An exposed strand edge beside greasy helices poses a double problem: a binder has to satisfy backbone hydrogen-bond donors and acceptors while covering hydrophobic side chains that lie among charged ones. The target here was a bacterial N-acetyltransferase domain-containing protein, and the binder a 79-residue minibinder. All structures and changes in binding came from computation, not measurement.

Target: MIREIRVEDAASFLQLSKQLDEETKFMLYETGERKTTVEQQEKMVHRFIENEYATIFVAVKEERIVGFILVDGNNIQRKRHVAGIVIGILQEYSGRGIGTSLFKEVEKWARLHDVWRLELTVMAHNTRAQALL

Starting binder: SDVSVEEVVEAVARRPGEPGVYRVDGVRFRIQLILDRADDGPDTVTIVVENLDPERVPVSPDIRFALMRPFLRRLGIID

Here is the predicted structure of the unmutated complex.
Amino acid sequence: MIREIRVEDAASFLQLSKQLDEETKFMLYETGERKTTVEQQEKMVHRFIENEYATIFVAVKEERIVGFILVDGNNIQRKRHVAGIVIGILQEYSGRGIGTSLFKEVEKWARLHDVWRLELTVMAHNTRAQALL
Amino acid sequence: SDVSVEEVVEAVARRPGEPGVYRVDGVRFRIQLILDRADDGPDTVTIVVENLDPERVPVSPDIRFALMRPFLRRLGIID
């Protein structure tokens, strides 16, 4: 199921983030080193929900968040045309159409907003980034 | 002259890190594929698609996202 994030999703979203840290081997964090509290995550989610030019969609399987796509637009008039996009999906759930569904939700959202420039960043799982070369 | 989405993708993938300007569906886009590879850290891929003629609406409003899909497919993010 794909839906917009809710504040009550904060704990599940934080667990997703910790798992993605493990799968992507971030240099700044070792496994289990992320220090964000559930309360801090709730504040972040609340900020996105209140911002007309930002959104987060989540993929839910068996009451667990297994993927997300985040759009961080700018509410300053001259910068409303730029949207930063981040997508993350647990490796176990890759190849199941979840990324396609998440991306479609951002396409719908973007039609409602005057965006000229898209900057999408993907954290590559394993060696997938090398396949682009 | 206009190029297809497929032609843009092939041209961009051959020269990662270099921005290019392409006309697709009558609209100019600046497109760049940025690969940030660390020896022992996570790899990231940033795909930049910028409409250089914002006063013009392409015939297909989805073209900005259609330019991203082939890269996301190669990364295993979408089908």

The binder's third strand paired with target residues W116 to A124, and its second helix lay across target F103, L118, L120 and L132. Each mutant was built on and compared with the template, the best design up to that point.

## Mutant 1: L33I/F65L

Binder L33, on the second strand, touched target L132, while F65, on the second helix, covered target F103, V106, E107, A110 and L118. With L33I/F65L in place, the binder was predicted to outperform the starting design, and it became the template.

I33 only grazed the target, and L65 sat against target F103 and K104. Binder R64 replaced R69 in a salt bridge to target E107 and reached target L118. That rearrangement may have helped, but neither swap was tested alone.

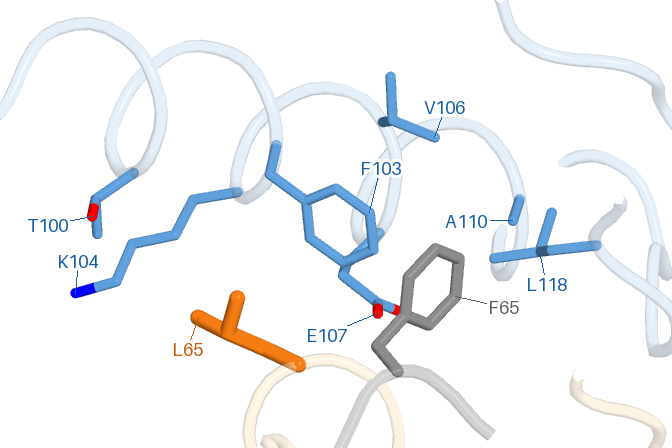
Binder F65L near target F103, K104 and E107, with the old side chain gray, the new one orange and target residues blue. Only one of the repeated predictions is pictured each time, with dashes for its possible hydrogen bonds; a bond that most other predictions lack is treated as absent in the text.

## Mutant 2: P54L

Binder P54, in a loop, rested on target W116. For the binder carrying P54L, predicted association was strongly disfavored relative to the template.

Leucine still touched that tryptophan, but the pose moved and binder R64 lost its salt bridge. Proline's rigid backbone probably mattered for shaping this loop.

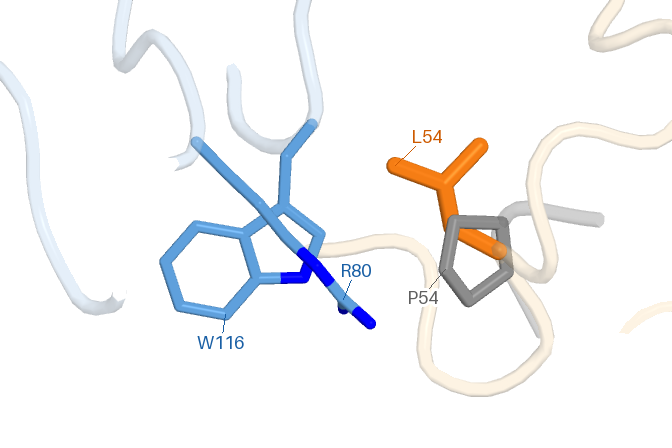
Binder P54L near target R80 and W116, with the old binder overlaid on the new pose.

## Mutant 3: V48S/N51L

On the pairing strand, binder V48 lay against target R117 and E119, and N51 hydrogen-bonded to target W116 through the backbone. Modelled engagement by the V48S/N51L mutant waned sharply.

L51 added packing on the tryptophan, but S48 hardly reached its neighbors, the pose shifted, and binder E50 and R64 lost salt bridges. Giving up a strand-favoring valine was a plausible cause, though leucine could have contributed.

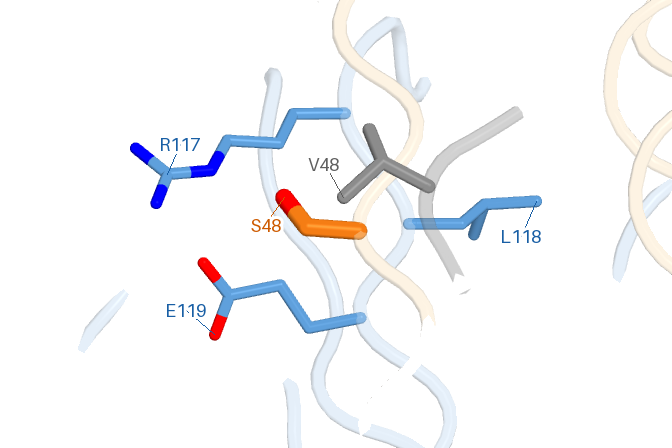
Binder V48S beside target R117, L118 and E119.

## Mutant 4: D43I/I47D

Binder D43 and I47 paired with the backbone of target A124 and L120, respectively. Swapping in D43I/I47D left a far weaker predicted binder.

No reliable pose emerged. Aspartate suits strands poorly, and its charge near the target's hydrophobic L120 may have been costly, although the swaps were not separated.

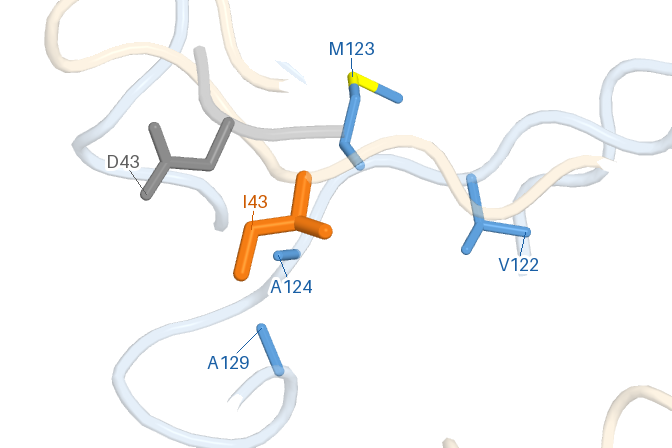
Binder D43I near target M123, A124 and A129, with the mutant overlaid on the earlier pose.

## Mutant 5: V45S/T46I

Binder V45 paired with the backbone of target V122, and T46 hydrogen-bonded to target T121. The V45S/T46I mutant was expected to bind much worse than the template.

Again the complex could not be placed with confidence. Losing either valine's strand preference or threonine's hydroxyl could have undermined the pairing.

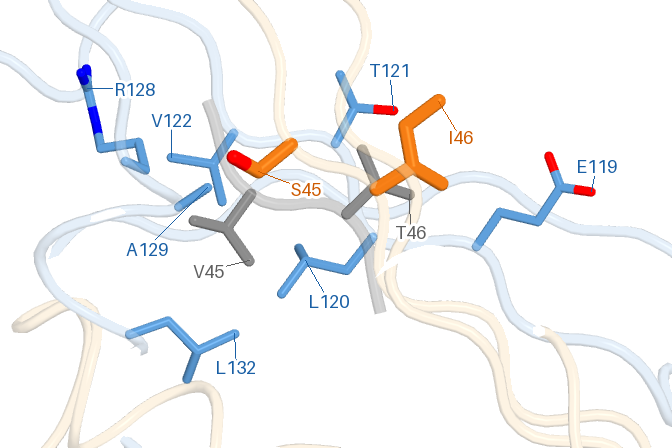
Binder V45S/T46I near target T121, V122 and L132.

## Mutant 6: P54M/P61W

Binder P54 touched target W116, while P61, also in a loop, brushed target R111. With P54M/P61W in place, the binder fell far short of the template in predicted binding.

M54 spread over target D114 to W116, and W61 packed on target A110, V115 and L118. Yet the pose moved, separating binder R64 from target E107 and binder M68 from target F103. As with P54L, removing proline may have cost loop geometry that extra contact could not repay.

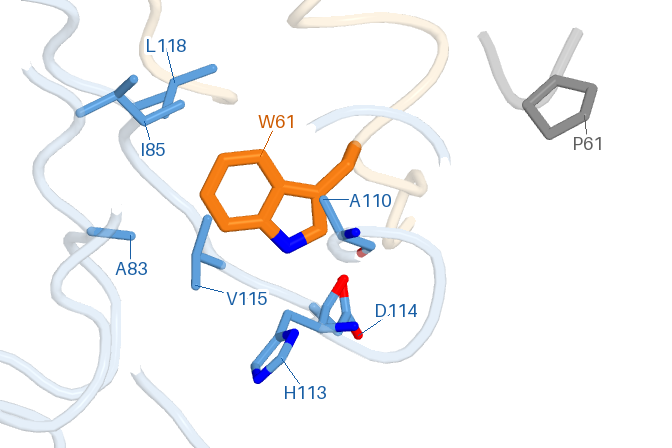
Binder P61W near target A110, H113, V115 and L118, with the old binder overlaid on the new pose.

## Mutant 7: D43T

Binder D43, at the start of the pairing strand, made backbone hydrogen bonding with target A124. For the binder carrying D43T, predicted association was favored over the template, and the swap was carried forward.

T43 kept that pairing, added hydrogen bonds to target N126 and packed on target A129. Threonine probably suited this spot because it favors strands and offers both a hydroxyl and a methyl group.

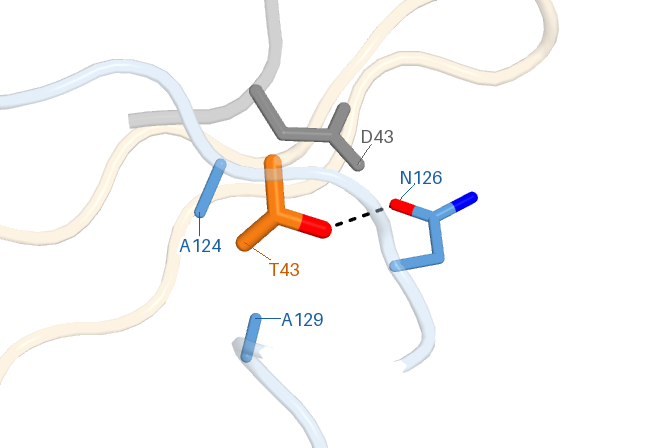
Binder D43T beside target A124, N126 and A129.

## Mutant 8: N51I/L65Y

Binder N51 paired with the backbone of target W116, and L65 now lay on target T100 and F103. Modelled engagement by the N51I/L65Y mutant intensified, making it the new template.

I51 retained the pairing and packed against the tryptophan, while Y65 covered the same residues as leucine had. A branched hydrophobe on the strand and an aromatic ring beside target F103 were both plausible gains, and their shares remained unknown.

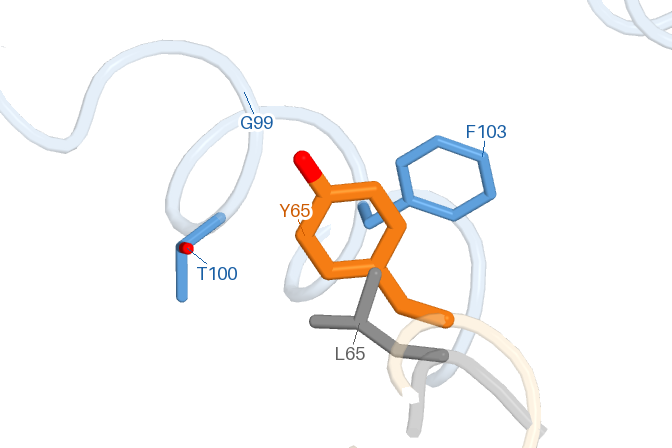
Binder L65Y beside target G99, T100 and F103.

## Mutant 9: Y65F/L75F

On the second helix, binder Y65 touched target T100 and F103, and L75 touched target L132. Swapping in Y65F/L75F weakened predicted binding greatly.

F65 returned to its original patch around target A110, and F75 additionally reached target V122 and A129. The pose shifted, and binder T43 lost its bonds to target N126. Either ring could have pulled the binder out of position.

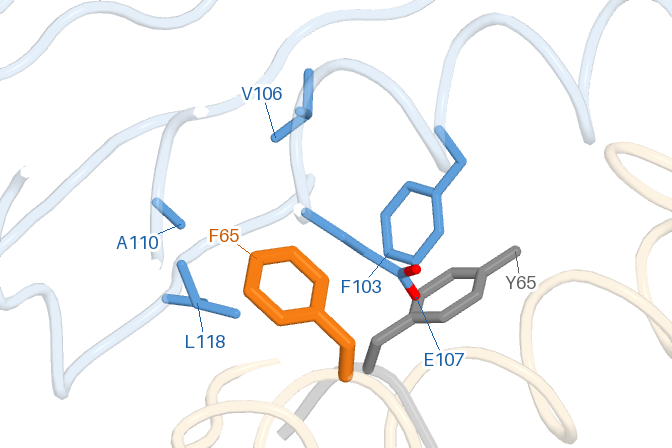
Binder Y65F near target F103, E107, A110 and L118, with the old binder overlaid on the new pose.

## Mutant 10: E50D/D79E

Binder E50, on the pairing strand, lay against target R117, and the terminal D79 skimmed target S94 and G95. The E50D/D79E mutant was predicted to bind far worse.

D50 still touched the arginine and E79 remained loosely placed, so the contacts did not explain the drop. Aspartate's poorer fit to a strand was one possibility.

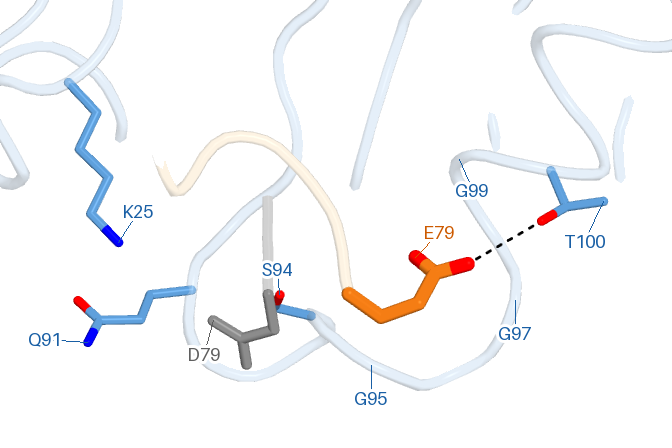
Binder D79E near target S94, G95, G97 and T100.

## Mutant 11: G41Y/L75Q

Binder G41, in the loop before the pairing strand, grazed target N126, and L75 rested on target L132. With G41Y/L75Q in place, the modelled binder badly underperformed the template.

Y41 found no lasting partner, Q75 lay against target V122, A129 and L132, and binder T43 let go of target N126 and A129. The loop may have needed glycine's flexibility, or the polar amide may have suited its greasy surroundings poorly.

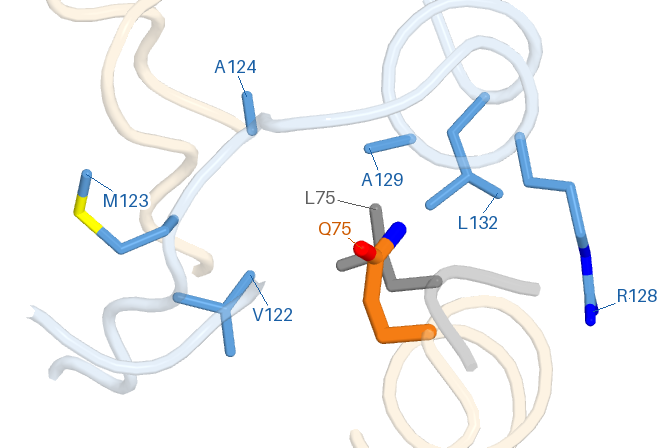
Binder L75Q among target V122, A129 and L132.

## Mutant 12: I51P/Y65F

Binder I51 both paired with and packed on target W116, while Y65 touched target T100 and F103. For the binder carrying I51P/Y65F, computed association was heavily disfavored.

P51 still touched the tryptophan but lost the backbone bonding, consistent with proline's missing amide hydrogen. F65 again moved toward target A110, and the pose changed. Broken pairing was a likely cause, but Y65F had now featured in two setbacks.

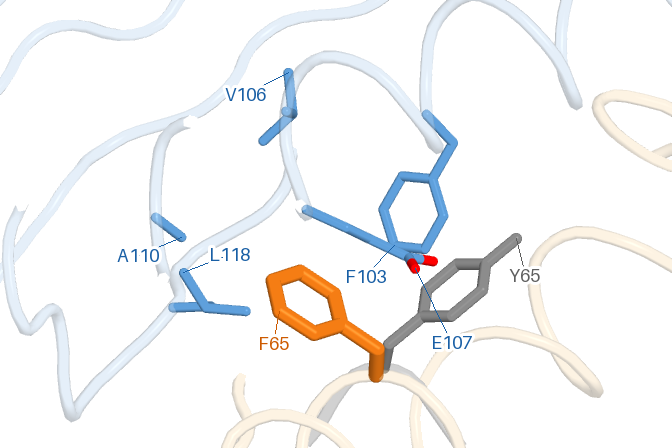
Binder Y65F near target F103, A110 and L118, with the old binder overlaid on the new pose.

## Mutant 13: I78M/D79E

In the binder's tail, I78 lightly touched target I89 and S94, and D79 brushed target S94 and G95. Predicted engagement by the I78M/D79E mutant persisted about unchanged, and the template stayed.

M78 packed on target S94 and E79 bonded to the backbone of target G95, while binder L35 and T44 lost packing. The tail seemed tolerant, which cast more suspicion on E50D in mutant 10.

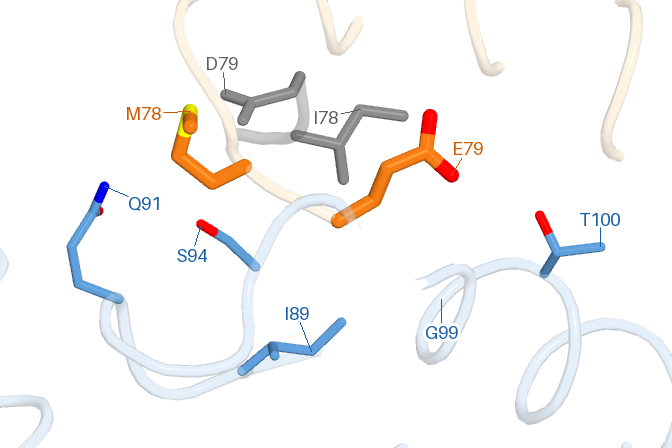
Binder I78M/D79E near target I89, S94 and T100, with the old binder overlaid on the new pose.

## Mutant 14: P16V

Binder P16, in a loop, packed on target L133. Swapping in P16V gave a much weaker binder in the prediction.

Valine held no consistent contact, the pose moved, and binder T43 lost its grip on target N126 and A129. Proline probably both shaped the loop and supplied a small hydrophobic contact.

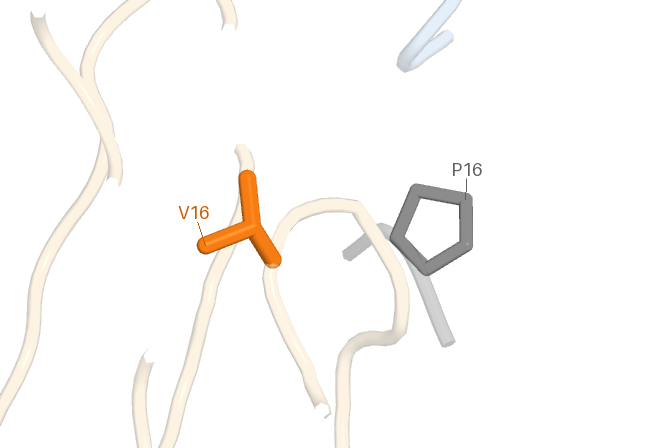
Binder P16V, with the old binder overlaid on the new pose and no target residue close enough to draw.

## Mutant 15: P58W/L75W

The backbone of binder loop residue P58 hydrogen-bonded to target R111, and L75 touched target L132. The P58W/L75W mutant was expected to bind far less well.

W58 lost that bond, W75 extended to target F26 and V122, and binder T43 lost its backbone bond to target N126. Loop distortion or crowding by the large rings could have been responsible.

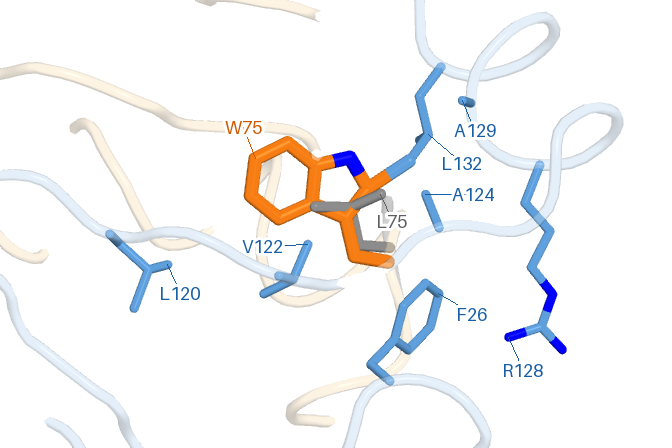
Binder L75W near target F26, V122 and L132.

## Mutant 16: I51T

Binder I51 closed the pairing strand against the backbone and side chain of target W116. With I51T in place, the binder was predicted to underperform the template by a wide margin.

No dependable pose remained. Threonine is also branched, so the loss of hydrophobic surface was the likelier explanation. Earlier templates had docked with asparagine here, however, so the requirement may have depended on context.

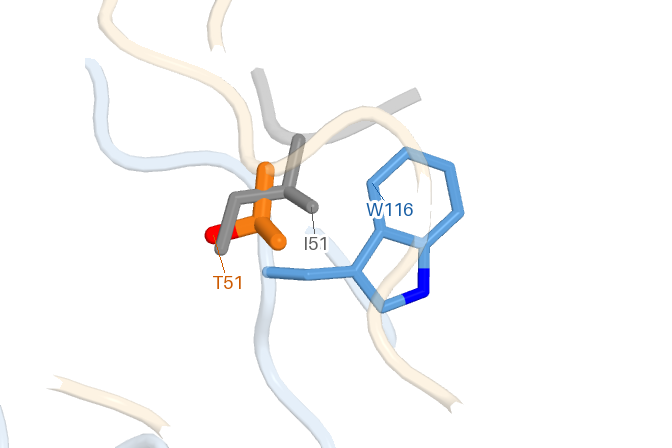
Binder I51T beside target W116.

## Mutant 17: R74Y

Binder R74, late in the second helix, lay on target L132. For the binder carrying R74Y, modelled association was strongly disfavored.

Y74 left that leucine and hydrogen-bonded through its backbone to target R128. The pose shifted, and binder T43 parted from target N126 and A129. Arginine's long, flexible chain may have covered the leucine in a way a rigid ring could not.

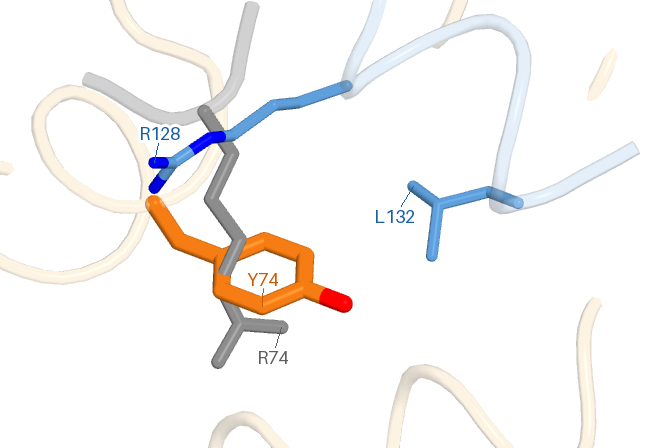
Binder R74Y near target R128 and L132, with the old binder overlaid on the new pose.

## The resulting design

The best design overall was mutant 8, which differed from the start by L33I/D43T/N51I/F65Y. It was predicted to bind far better than the starting binder, with a confidently modelled interface.

Final binder: SDVSVEEVVEAVARRPGEPGVYRVDGVRFRIQIILDRADDGPTTVTIVVEILDPERVPVSPDIRYALMRPFLRRLGIID

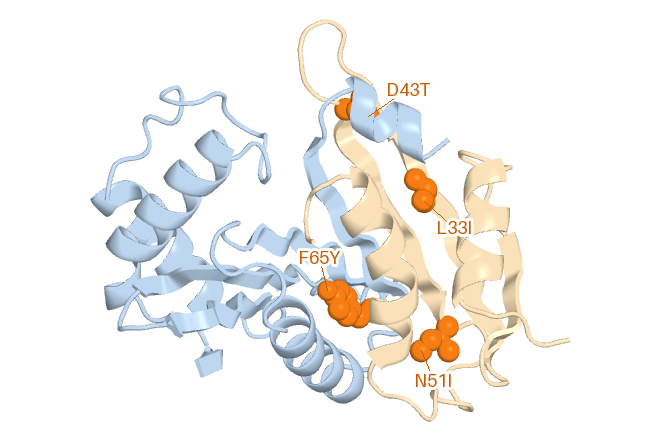
The final complex, with the target pale blue, the binder pale orange and side chains changed from the start as orange spheres.

## What the target wanted

The predictions favored an unbroken strand, binder positions 43 to 51, paired with target W116 to A124. They favored threonine at 43, beside target N126 and A129, and isoleucine at 51, against target W116. Between these, the template kept branched V45, I47, V48 and V49, with T46 bonding to target T121 and E50 on target R117. Mutants that introduced serine, aspartate or proline into this strand all fared poorly, though each carried a second swap.

On the helix, the favored design placed binder Y65 on target T100 and F103, M68 and L72 over target L120, and F71, R74 and L75 on target L132, with R64 bridging to target E107. Tyrosine at 74 was disfavored, as were aromatic or polar residues at 75, the latter tested only in pairs.

The predictions also favored keeping binder P16 and P54, while the tail appeared to leave some freedom. Above all, they argued against bulkier side chains that gained local contact while displacing the binder or pulling its T43 away from target N126.